# Mutating a nanobody against a bacterial methyltransferase

Target, a bacterial methyltransferase: MDIYSKPELYDAIHRHYSRDSELITSIAKRAGNPVLELAAGTGRLAQLIVDLGYNYTGLDLSGEFIDVARAKYGKRTTFVVGDMQQFHLSKQFNFIFIGFNSFLHNLTDQEANRCLNCVRNHLTKDGLFLVSIFIPDPSFLYRETGKLYPATSLFEYDGSRCRIMETNEFDDETQVNQLTWRLERDGQLAPEEYCYNMRMIYPHSMDILLSEAGLIIKEKLGNYDGTPMDEESGMQIYVCSKN

Starting nanobody, numbered sequentially like the target: QVQLVESGGGLVQAGGSLRLSCAASGNLSRVYRMGWYRQTPGSQRELVATIDRRGSSFAGNTNYVDSVKGRFTISGDNAKNTVYLQMSSLKPEDTAVYYCNLDKESPSGQGVLDYWGQGTQVTVSS

Predicted structure:
């Protein structure tokens, strides 16, 4: 079962996440109106853009997430069901962003290249692109096979105290980590499994992917406070311009 | 996983000082905040102080509840993975169990994890 088929559970896990808010707002102010978010989910970040007085477009593959997003937001927002690897919107954007590790759903170089080409084709001449992903952690990737670990803190969902327990299986050859989630409700594991894949991409590979897509890295940051990436960074955040 | 070990609690006279320590161990990648909370019987756990990471060290923004501003100081020692709460000018109303807290980005990339110590008692006698 795909976790992205459960928008209410996804929202219960993520709706209060705000660590990226200040950085995204700062870059949006630099870049200007209008704004596109890829992999927008249920629209967690849309209000940040609307509060600037800008027009926001959110694109997501899940029709269920887009339905939830449309129900939450009104004027100045547009939500589109679409694939970040192949989309065509009849407009250009001064700011495009992909947050919250969503770029890692591009599981091959070809998929990543298609996504970045779409980004490049929808940026204005002076537009900025932001992508934020984690830096892979070998101690997470090579955890004991089959052992459940907490993936979230406790949260309220459907009248219960819940958390997500997870296992993972990492394929060294493809660099794809398959995660399996199970809901723990009031201390009891539910039988349903939710699976998703993320490709592990290291900074040197991101440099190549962005460059090959005709994007110029203006800033390379190590976390959401805007400090530069270093050897101890847990995040890789790129602010790019066109060619 | 992460483990948090508090120390430094105890009994102290009003006007006195204590220094709480919280040593963190385990996988500390993507940790972005540590802090102290306190709780009295019958009440909810109350924020006391937090310290954010700036870059790769606990030297970012600090935050304090109004009742401790000017009396308490939070700081970090990255070499020891330890956060301190220096408490000065202690009052009887500061009596509580103090809990260390740590927040990190989930290693799966889909949220945040919080971790809590077992708590250390601080008792301020008048």
């Amino acid at each position: 079962m795909d976790i992205y088929s459960k928008p209410e559970l996804y929202d219960a896990i993520h709706r209060h996440y705000s660590r990226d808010s200040e950085l995204i707002t700062s870059i949006a102010k630099r870049a200007g109106n209008p704004v596109l978010e890829l992999a927008a989910g249920t629209g967690r970040l849309a209000q940040l853009i609307v509060d600037l007085g800008y027009n926001y477009t959110g694109l997501d593959l899940s029709g269920e997430f887009i339905d939830v997003a449309r129900a939450k937001y009104g004027k100045r927002t547009t939500f589109v069901v679409g694939d970040m690897q192949q989309f065509h919107l009849s407009k250009q954007f001064n700011f495009i962003f992909i947050g919250f590790n969503s770029f890692l759903h591009n599981l091959t170089d070809q998929e990543a290249n298609r996504c970045l080409n779409c980004v490049r084709n929808h940026l204005t001449k002076d537009g900025l692109f932001l992508v934020s992903i984690f830096i892979p952690d070998p101690s997470f990737l090579y955890r004991e096979t089959g052992k459940l670990y907490p993936a979230t803190s406790l949260f309220e969902y459907d009248g219960s105290r819940c958390r997500i327990m997870e296992t993972n299986e990492f394929d060294d050859e493809t660099q794809v980590n398959q995660l399996t989630w199970r809901l723990e409700r009031d201390g009891q594991l539910a039988p349903e499994e939710y699976c998703y894949n993320m490709r592990m991409i290291y900074p040197h590979s991101m440099d190549i992917l962005l460059s090959e897509a005709g994007l110029i890295i203006k800033e390379k940051l190590g976390n959401y406070d805007g400090t530069p990436m270093d050897e101890e960074s847990g995040m890789q955040i790129y602010v790019c311009s066109k060619n | 996983q992460v483990q948090l070990v508090e120390s430094g609690g105890g009994l102290v006279q009003a006007g006195g000082s204590l220094r709480l320590s919280c040593a963190a161990s385990g996988n500390l990648s993507r940790v972005y905040r540590m802090g102290w909370y306190r709780q009295t019987p019958g009440s909810q756990r109350e924020l006391v102080a937090t310290i954010d990471r700036r870059g790769s060290s606990f030297a970012g923004n600090t935050n304090y509840v109004d009742s401790v501003k000017g009396r308490f100081t939070i700081s970090g020692d990255n070499a020891k993975n330890t956060v301190y709460l220096q408490m000065s000018s202690l009052k009887p109303e500061d009596t509580a169990v103090y809990y260390c807290n740590l927040d990190k980005e989930s290693p799966s990339g889909q949220g945040v994890l919080d971790y809590w110590g077992q708590g250390t008692q601080v008792t301020v006698s008048s």

All structures and binding effects described here were predicted by computation, and none was measured.

## Gly109 to Glu

Changing Gly109 to Glu in the nanobody's CDR3 was predicted to be deleterious. The glycine backbone had hydrogen-bonded to target Asn101, whereas glutamate lost that bond and only grazed target Phe100. A carboxylate is costly to pull out of water, and this one apparently found no partner in return. The starting design remained the running best.

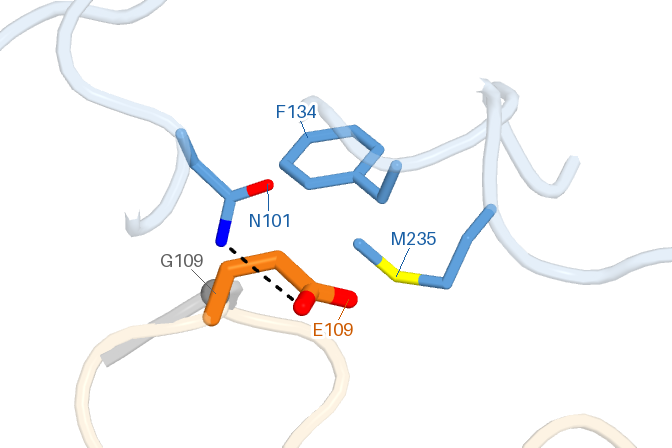
Gly109 to Glu near target Asn101, Phe134 and Met235, with the old side chain gray, the new one orange and target residues blue. Each close-up shows one of several predicted models, with close polar atoms joined by dashes; the text counts only contacts that most of the models share.

## Ser106 to Gly

The mutant with Ser106 to Gly, also in CDR3, was expected to be a much weaker binder and was dropped. Serine had hydrogen-bonded to the backbone of target Ala151, which glycine hardly reached. Bonds from binder Asn27 and Ser29 disappeared too, suggesting that the small hydroxyl helped position more than its own loop.

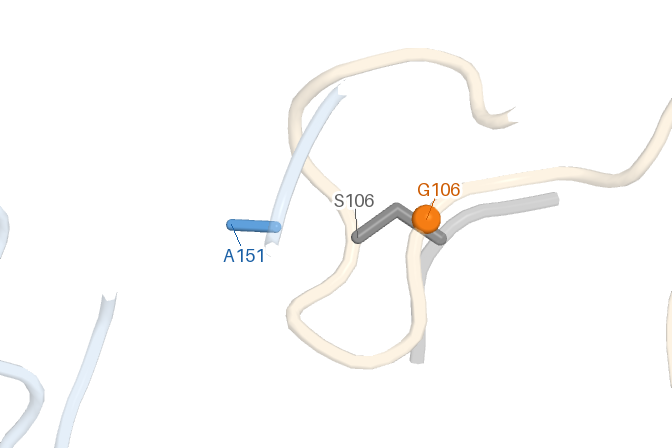
Ser106 to Gly beside target Ala151.

## Asn27 to Tyr and Ser106 to Thr

Together, Asn27 to Tyr in CDR1 and Ser106 to Thr were predicted to be deleterious, so neither was kept. Asparagine's hydrogen bonds to target Asp137 and Ser139 gave way to tyrosine packing on Ser139. Threonine, despite its hydroxyl, rested against target Ala151 without bonding to it, and binder Ser108 lost its bond to target Glu166. Either mutation could have been responsible.

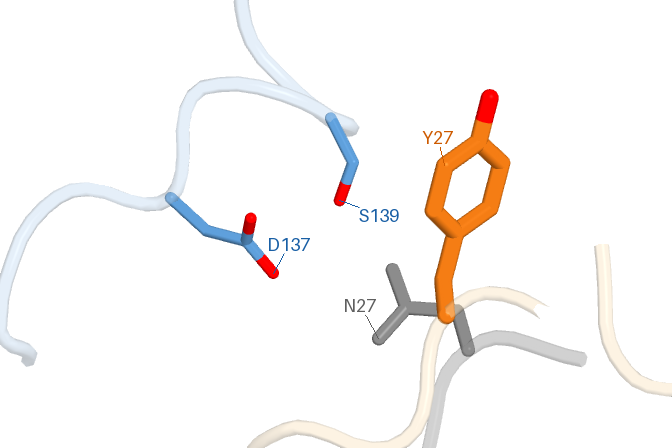
Asn27 to Tyr beside target Asp137 and Ser139.

## Arg30 to Leu and Gly111 to Thr

Arg30 to Leu in CDR1, combined with Gly111 to Thr in CDR3, was predicted to be beneficial. Arginine had lain against target Phe134 and bonded to the Ile135 backbone; leucine settled on target Gly234 instead. Glycine had only skimmed target His14 and Phe100, while threonine packed against target Thr152. Binder Pro107 also gained contact with target Phe134 and a backbone bond to Asn101. Closer packing may have outweighed the lost hydrogen bonds, though the credit could not be divided. This mutant became the running best.

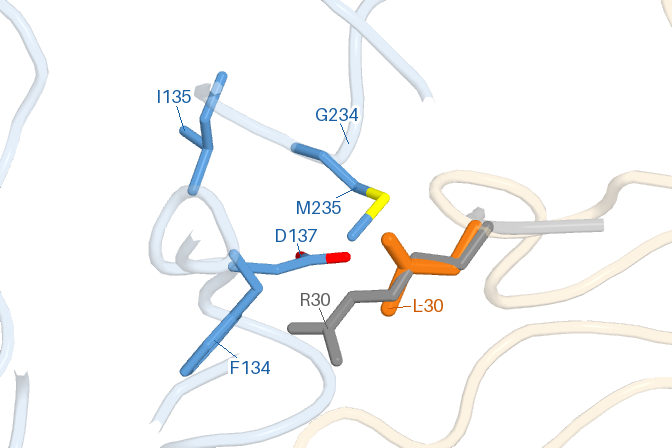
Arg30 to Leu among target Phe134, Ile135, Asp137, Gly234 and Met235.

## Ser29 to Gln and Ser106 to Phe

A much weaker binder was expected from Ser29 to Gln in CDR1 with Ser106 to Phe, and the pair was discarded. Ser29 had hydrogen-bonded to target Asp137 and, backbone to backbone, to Gly234. Glutamine merely packed on both and bonded to the target's Ile135 backbone instead. Phenylalanine touched target Ala151 but had no hydroxyl to offer it. All three replacements of Ser106 had now removed the same bond, which pointed to its importance.

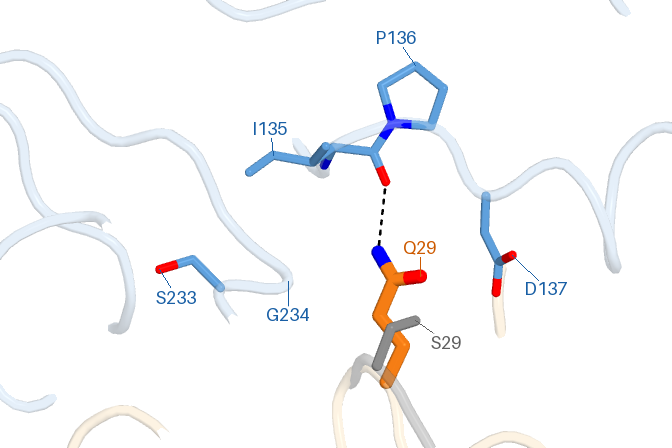
Ser29 to Gln near target Ile135, Asp137 and Gly234.

## Leu30 to Arg and Arg54 to Tyr

Reverting Leu30 to Arg while changing Arg54 to Tyr in CDR2 was predicted to be strongly deleterious. Leucine's packing on target Gly234 dwindled to glancing arginine contacts. Arg54 had bonded to the backbone of target Asp225 and lain against Asp225 and Thr227; tyrosine packed on Asn223 and Asp225 without the bond. The nanobody shifted, and its Gly55 and Ser56 lost contacts, so the cost seemed to extend across CDR2. The running best stood.

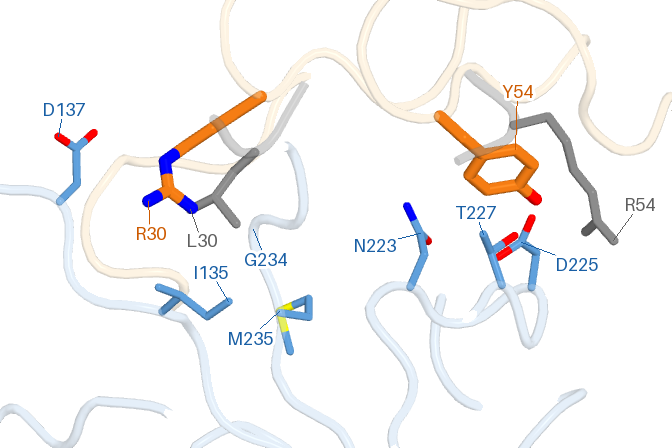
Arg54 to Tyr and Leu30 to Arg, with target Asn223, Asp225, Thr227, Ile135, Asp137 and Gly234.

## Tyr32 to Phe

Tyr32 to Phe in CDR1 was predicted to be neutral and was not adopted. Both rings packed against target Arg19, as aromatic side chains often do with arginine. The tyrosine hydroxyl therefore appeared dispensable.

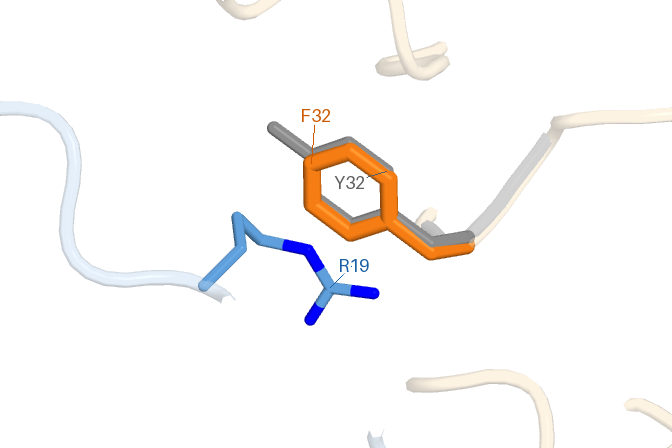
Tyr32 to Phe against target Arg19.

## Tyr32 to Arg and Pro107 to Leu

With Tyr32 to Arg and the CDR3 mutation Pro107 to Leu, the nanobody was expected to bind far more weakly. Arginine still touched target Arg19 but brought two positive charges together. Leucine kept proline's packing on target Phe134 and Phe140 while losing the backbone bond to Asn101. Charge repulsion and an altered loop shape were both plausible causes, and neither mutation was retained.

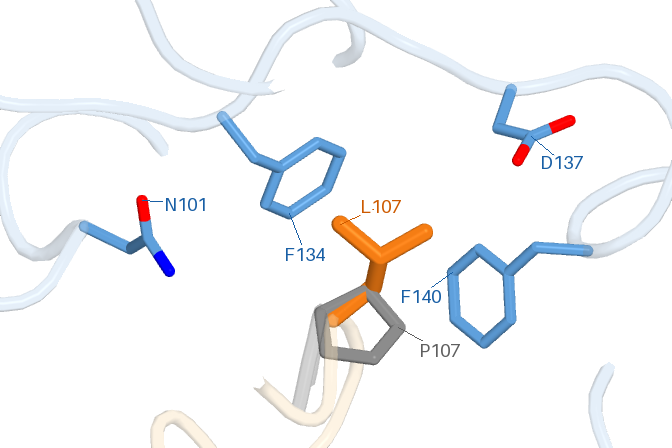
Pro107 to Leu near target Asn101, Phe134 and Phe140.

## Arg54 to Lys and Thr111 to Ser

The conservative pair Arg54 to Lys and Thr111 to Ser was predicted to be deleterious and was set aside. Lysine preserved the charge and the packing on target Asp225 and Thr227, but not the bond to the Asp225 backbone. Serine touched target Thr152 as threonine had, yet binder Ser106 and Pro107 lost their hydrogen bonds. Arginine's guanidinium, threonine's methyl group or both may have mattered.

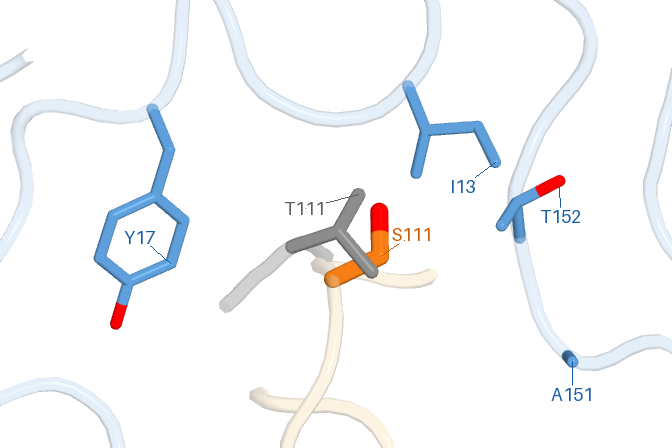
Thr111 to Ser near target Ile13, Tyr17, Ala151 and Thr152.

## Tyr32 to Arg and Gly55 to Leu

Tyr32 to Arg with Gly55 to Leu in CDR2 gave a much weaker predicted binder, which was not pursued. Previously, tyrosine had packed on target Arg19 and the glycine backbone had bonded to target Asp225. The mutant could not be placed reliably on the target, so its contacts offered no explanation. Like charges at Arg19 and crowding near Asp225 remained only possibilities.

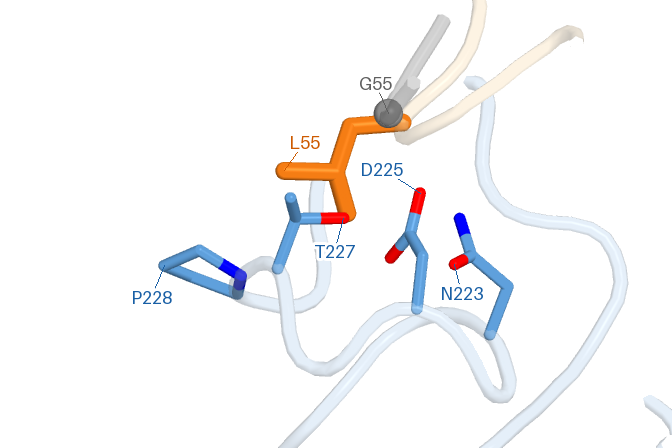
Gly55 to Leu near target Asn223, Asp225, Thr227 and Pro228, with the mutant laid onto the earlier design's pose.

## Pro107 to Leu

On its own, Pro107 to Leu was predicted to be strongly deleterious, and proline stayed. Leucine held on to target Phe140 but lost Phe134 and the backbone bond to Asn101. Its binder neighbors Ser106 and Ser108 lost their bonds to target Ala151 and Glu166. Both residues are hydrophobic, so proline's advantage probably lay in the way its ring constrained the loop.

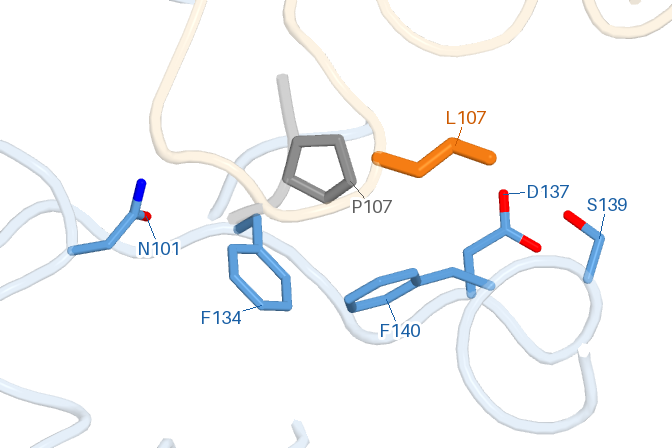
Pro107 to Leu beside target Asn101, Phe134 and Phe140.

## Arg54 to Tyr

Arg54 to Tyr alone was expected to make a far weaker binder and was rejected. Arginine had bonded to and packed along the target loop at Asp225, whereas the mutant had no trustworthy bound structure to inspect. Taken with the lysine mutant, this suggested that the acidic loop preferred arginine's combination of reach, charge and hydrogen bonding.

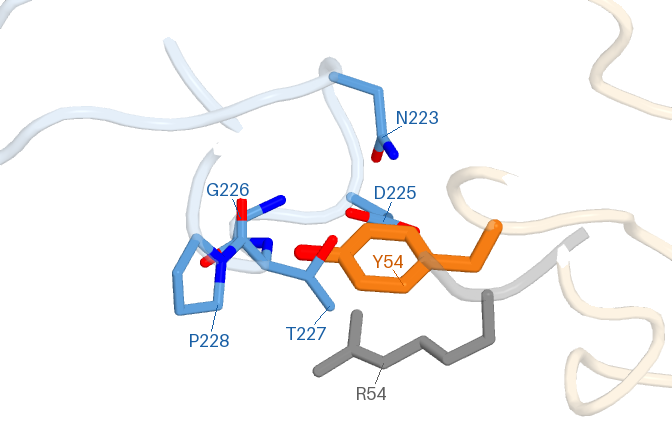
Arg54 to Tyr near target Asn223, Asp225 and Thr227, with the mutant laid onto the earlier design's pose.

## Gly109 to Ile

Gly109 to Ile was predicted to be beneficial. In the running best, glycine only brushed target Phe100 and Asn101; isoleucine packed against target Ala151, Thr152, Ile164 and Trp181. Binder Gln110 also regained a backbone bond to target His14, although binder Ser29 lost its bond to target Asp137. There was evidently room for a side chain, and these largely nonpolar surroundings seemed to suit a hydrocarbon, whereas the earlier glutamate had found little to touch. This mutant became the running best.

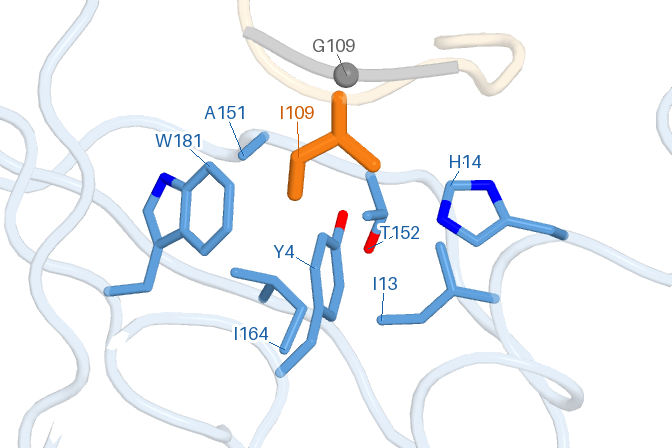
Gly109 to Ile among target Ala151, Thr152, Ile164 and Trp181.

## Asn27 to Tyr and Tyr32 to Phe

A stronger binder was expected from Asn27 to Tyr together with Tyr32 to Phe, and both joined the running best. Tyr27 traded asparagine's hydrogen bonds for packing across target Asp137, Ser139 and Phe140. Phe32 maintained the contact with target Arg19. Since Phe32 had been neutral on an earlier design, Tyr27 was the likelier contributor, though it was never tested alone. Its previous showing may have reflected the accompanying Thr106 or the different background.

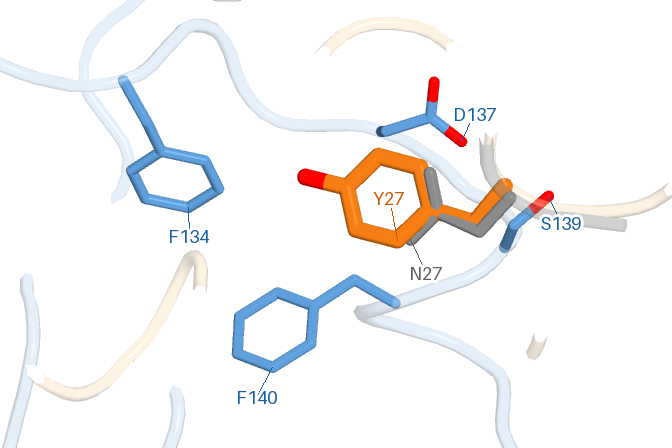
Asn27 to Tyr beside target Asp137, Ser139 and Phe140.

## Ser29 to Met

Ser29 to Met was predicted to be strongly deleterious and was not carried forward. Methionine packed on target Asp137 but gave up serine's backbone pairing with target Gly234. Binder Leu30 lost Gly234 as well, and binder Phe32 came away from target Arg19. Glutamine had broken the same pairing, so a long side chain here probably displaced CDR1.

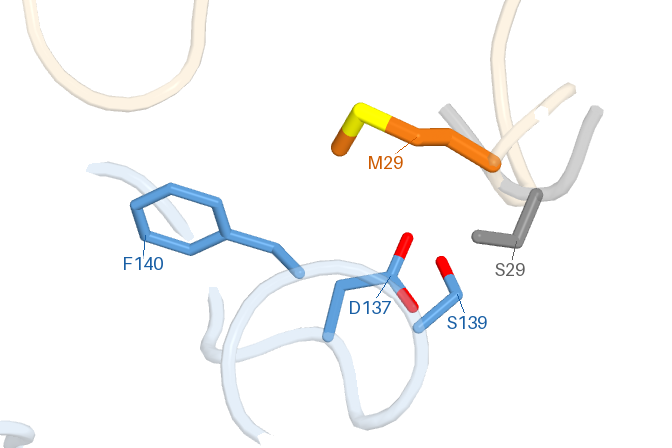
Ser29 to Met near target Asp137, Ser139 and Phe140, with the old binder laid onto the new pose.

## Phe32 to Ile and Glu105 to Arg

Combining Phe32 to Ile with the CDR3 mutation Glu105 to Arg gave a weaker predicted binder, leaving the running best unchanged. Isoleucine, like phenylalanine, touched target Arg19. Glutamate had formed a salt bridge with Arg19 and a hydrogen bond with target Tyr17; arginine lost both and packed on target Tyr224 and Met235. The charge reversal was the more apparent cause, but it was not isolated.

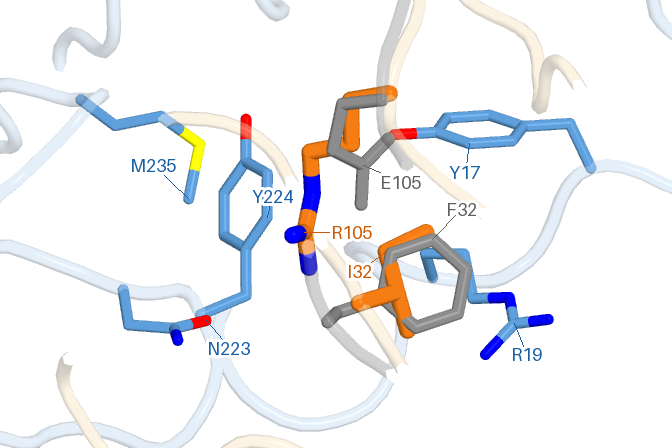
Glu105 to Arg and Phe32 to Ile near target Tyr17, Arg19, Tyr224 and Met235.

## The final design and what the target wants

The best design overall carried Asn27 to Tyr, Arg30 to Leu, Tyr32 to Phe, Gly109 to Ile and Gly111 to Thr. It had a confidently modelled interface and was expected to be a much stronger binder than the starting nanobody.

Final sequence: QVQLVESGGGLVQAGGSLRLSCAASGYLSLVFRMGWYRQTPGSQRELVATIDRRGSSFAGNTNYVDSVKGRFTISGDNAKNTVYLQMSSLKPEDTAVYYCNLDKESPSIQTVLDYWGQGTQVTVSS

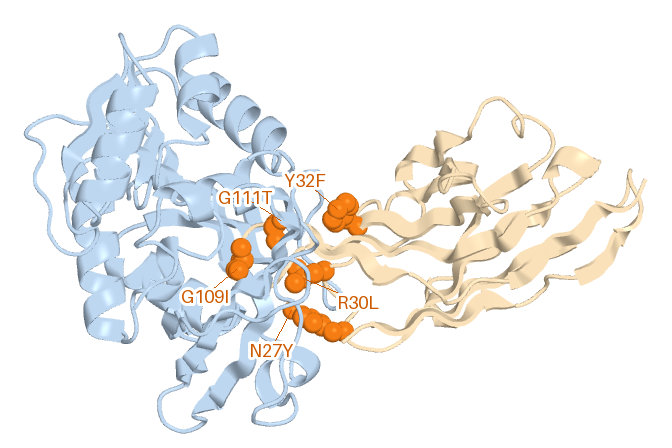
The final complex, with the target pale blue, the binder pale orange and side chains that differ from the start as orange spheres.

CDR3 carried much of the interface. There the predictions favored a hydrophobic branched residue at binder position 109, against target Ile164 and Trp181, and proline at 107, against target Phe134 and Phe140. They favored serine at 106 for its bond to the target's Ala151 backbone. With less certainty, they favored threonine at 111 beside target Thr152 and glutamate at 105 opposite target Arg19. Binder Ser108, Gln110 and residues 112 to 114 also made contacts but were never varied.

In CDR1, the predictions favored a small serine at 29 and an aromatic ring at 32, with tyrosine at 27 and leucine at 30 supported only as parts of pairs. In CDR2, they favored keeping Arg54 and, more tentatively, Gly55 against the target loop around Asp225.

The predictions argued against glutamate at binder position 109, long side chains at 29, and replacing Ser106, Pro107 or Arg54. Positive charge facing target Arg19 also looked unfavorable, although it was only tried alongside other mutations. Overall, they favored adding nonpolar packing where the target had room while preserving the residues that appeared to hold the loops in place.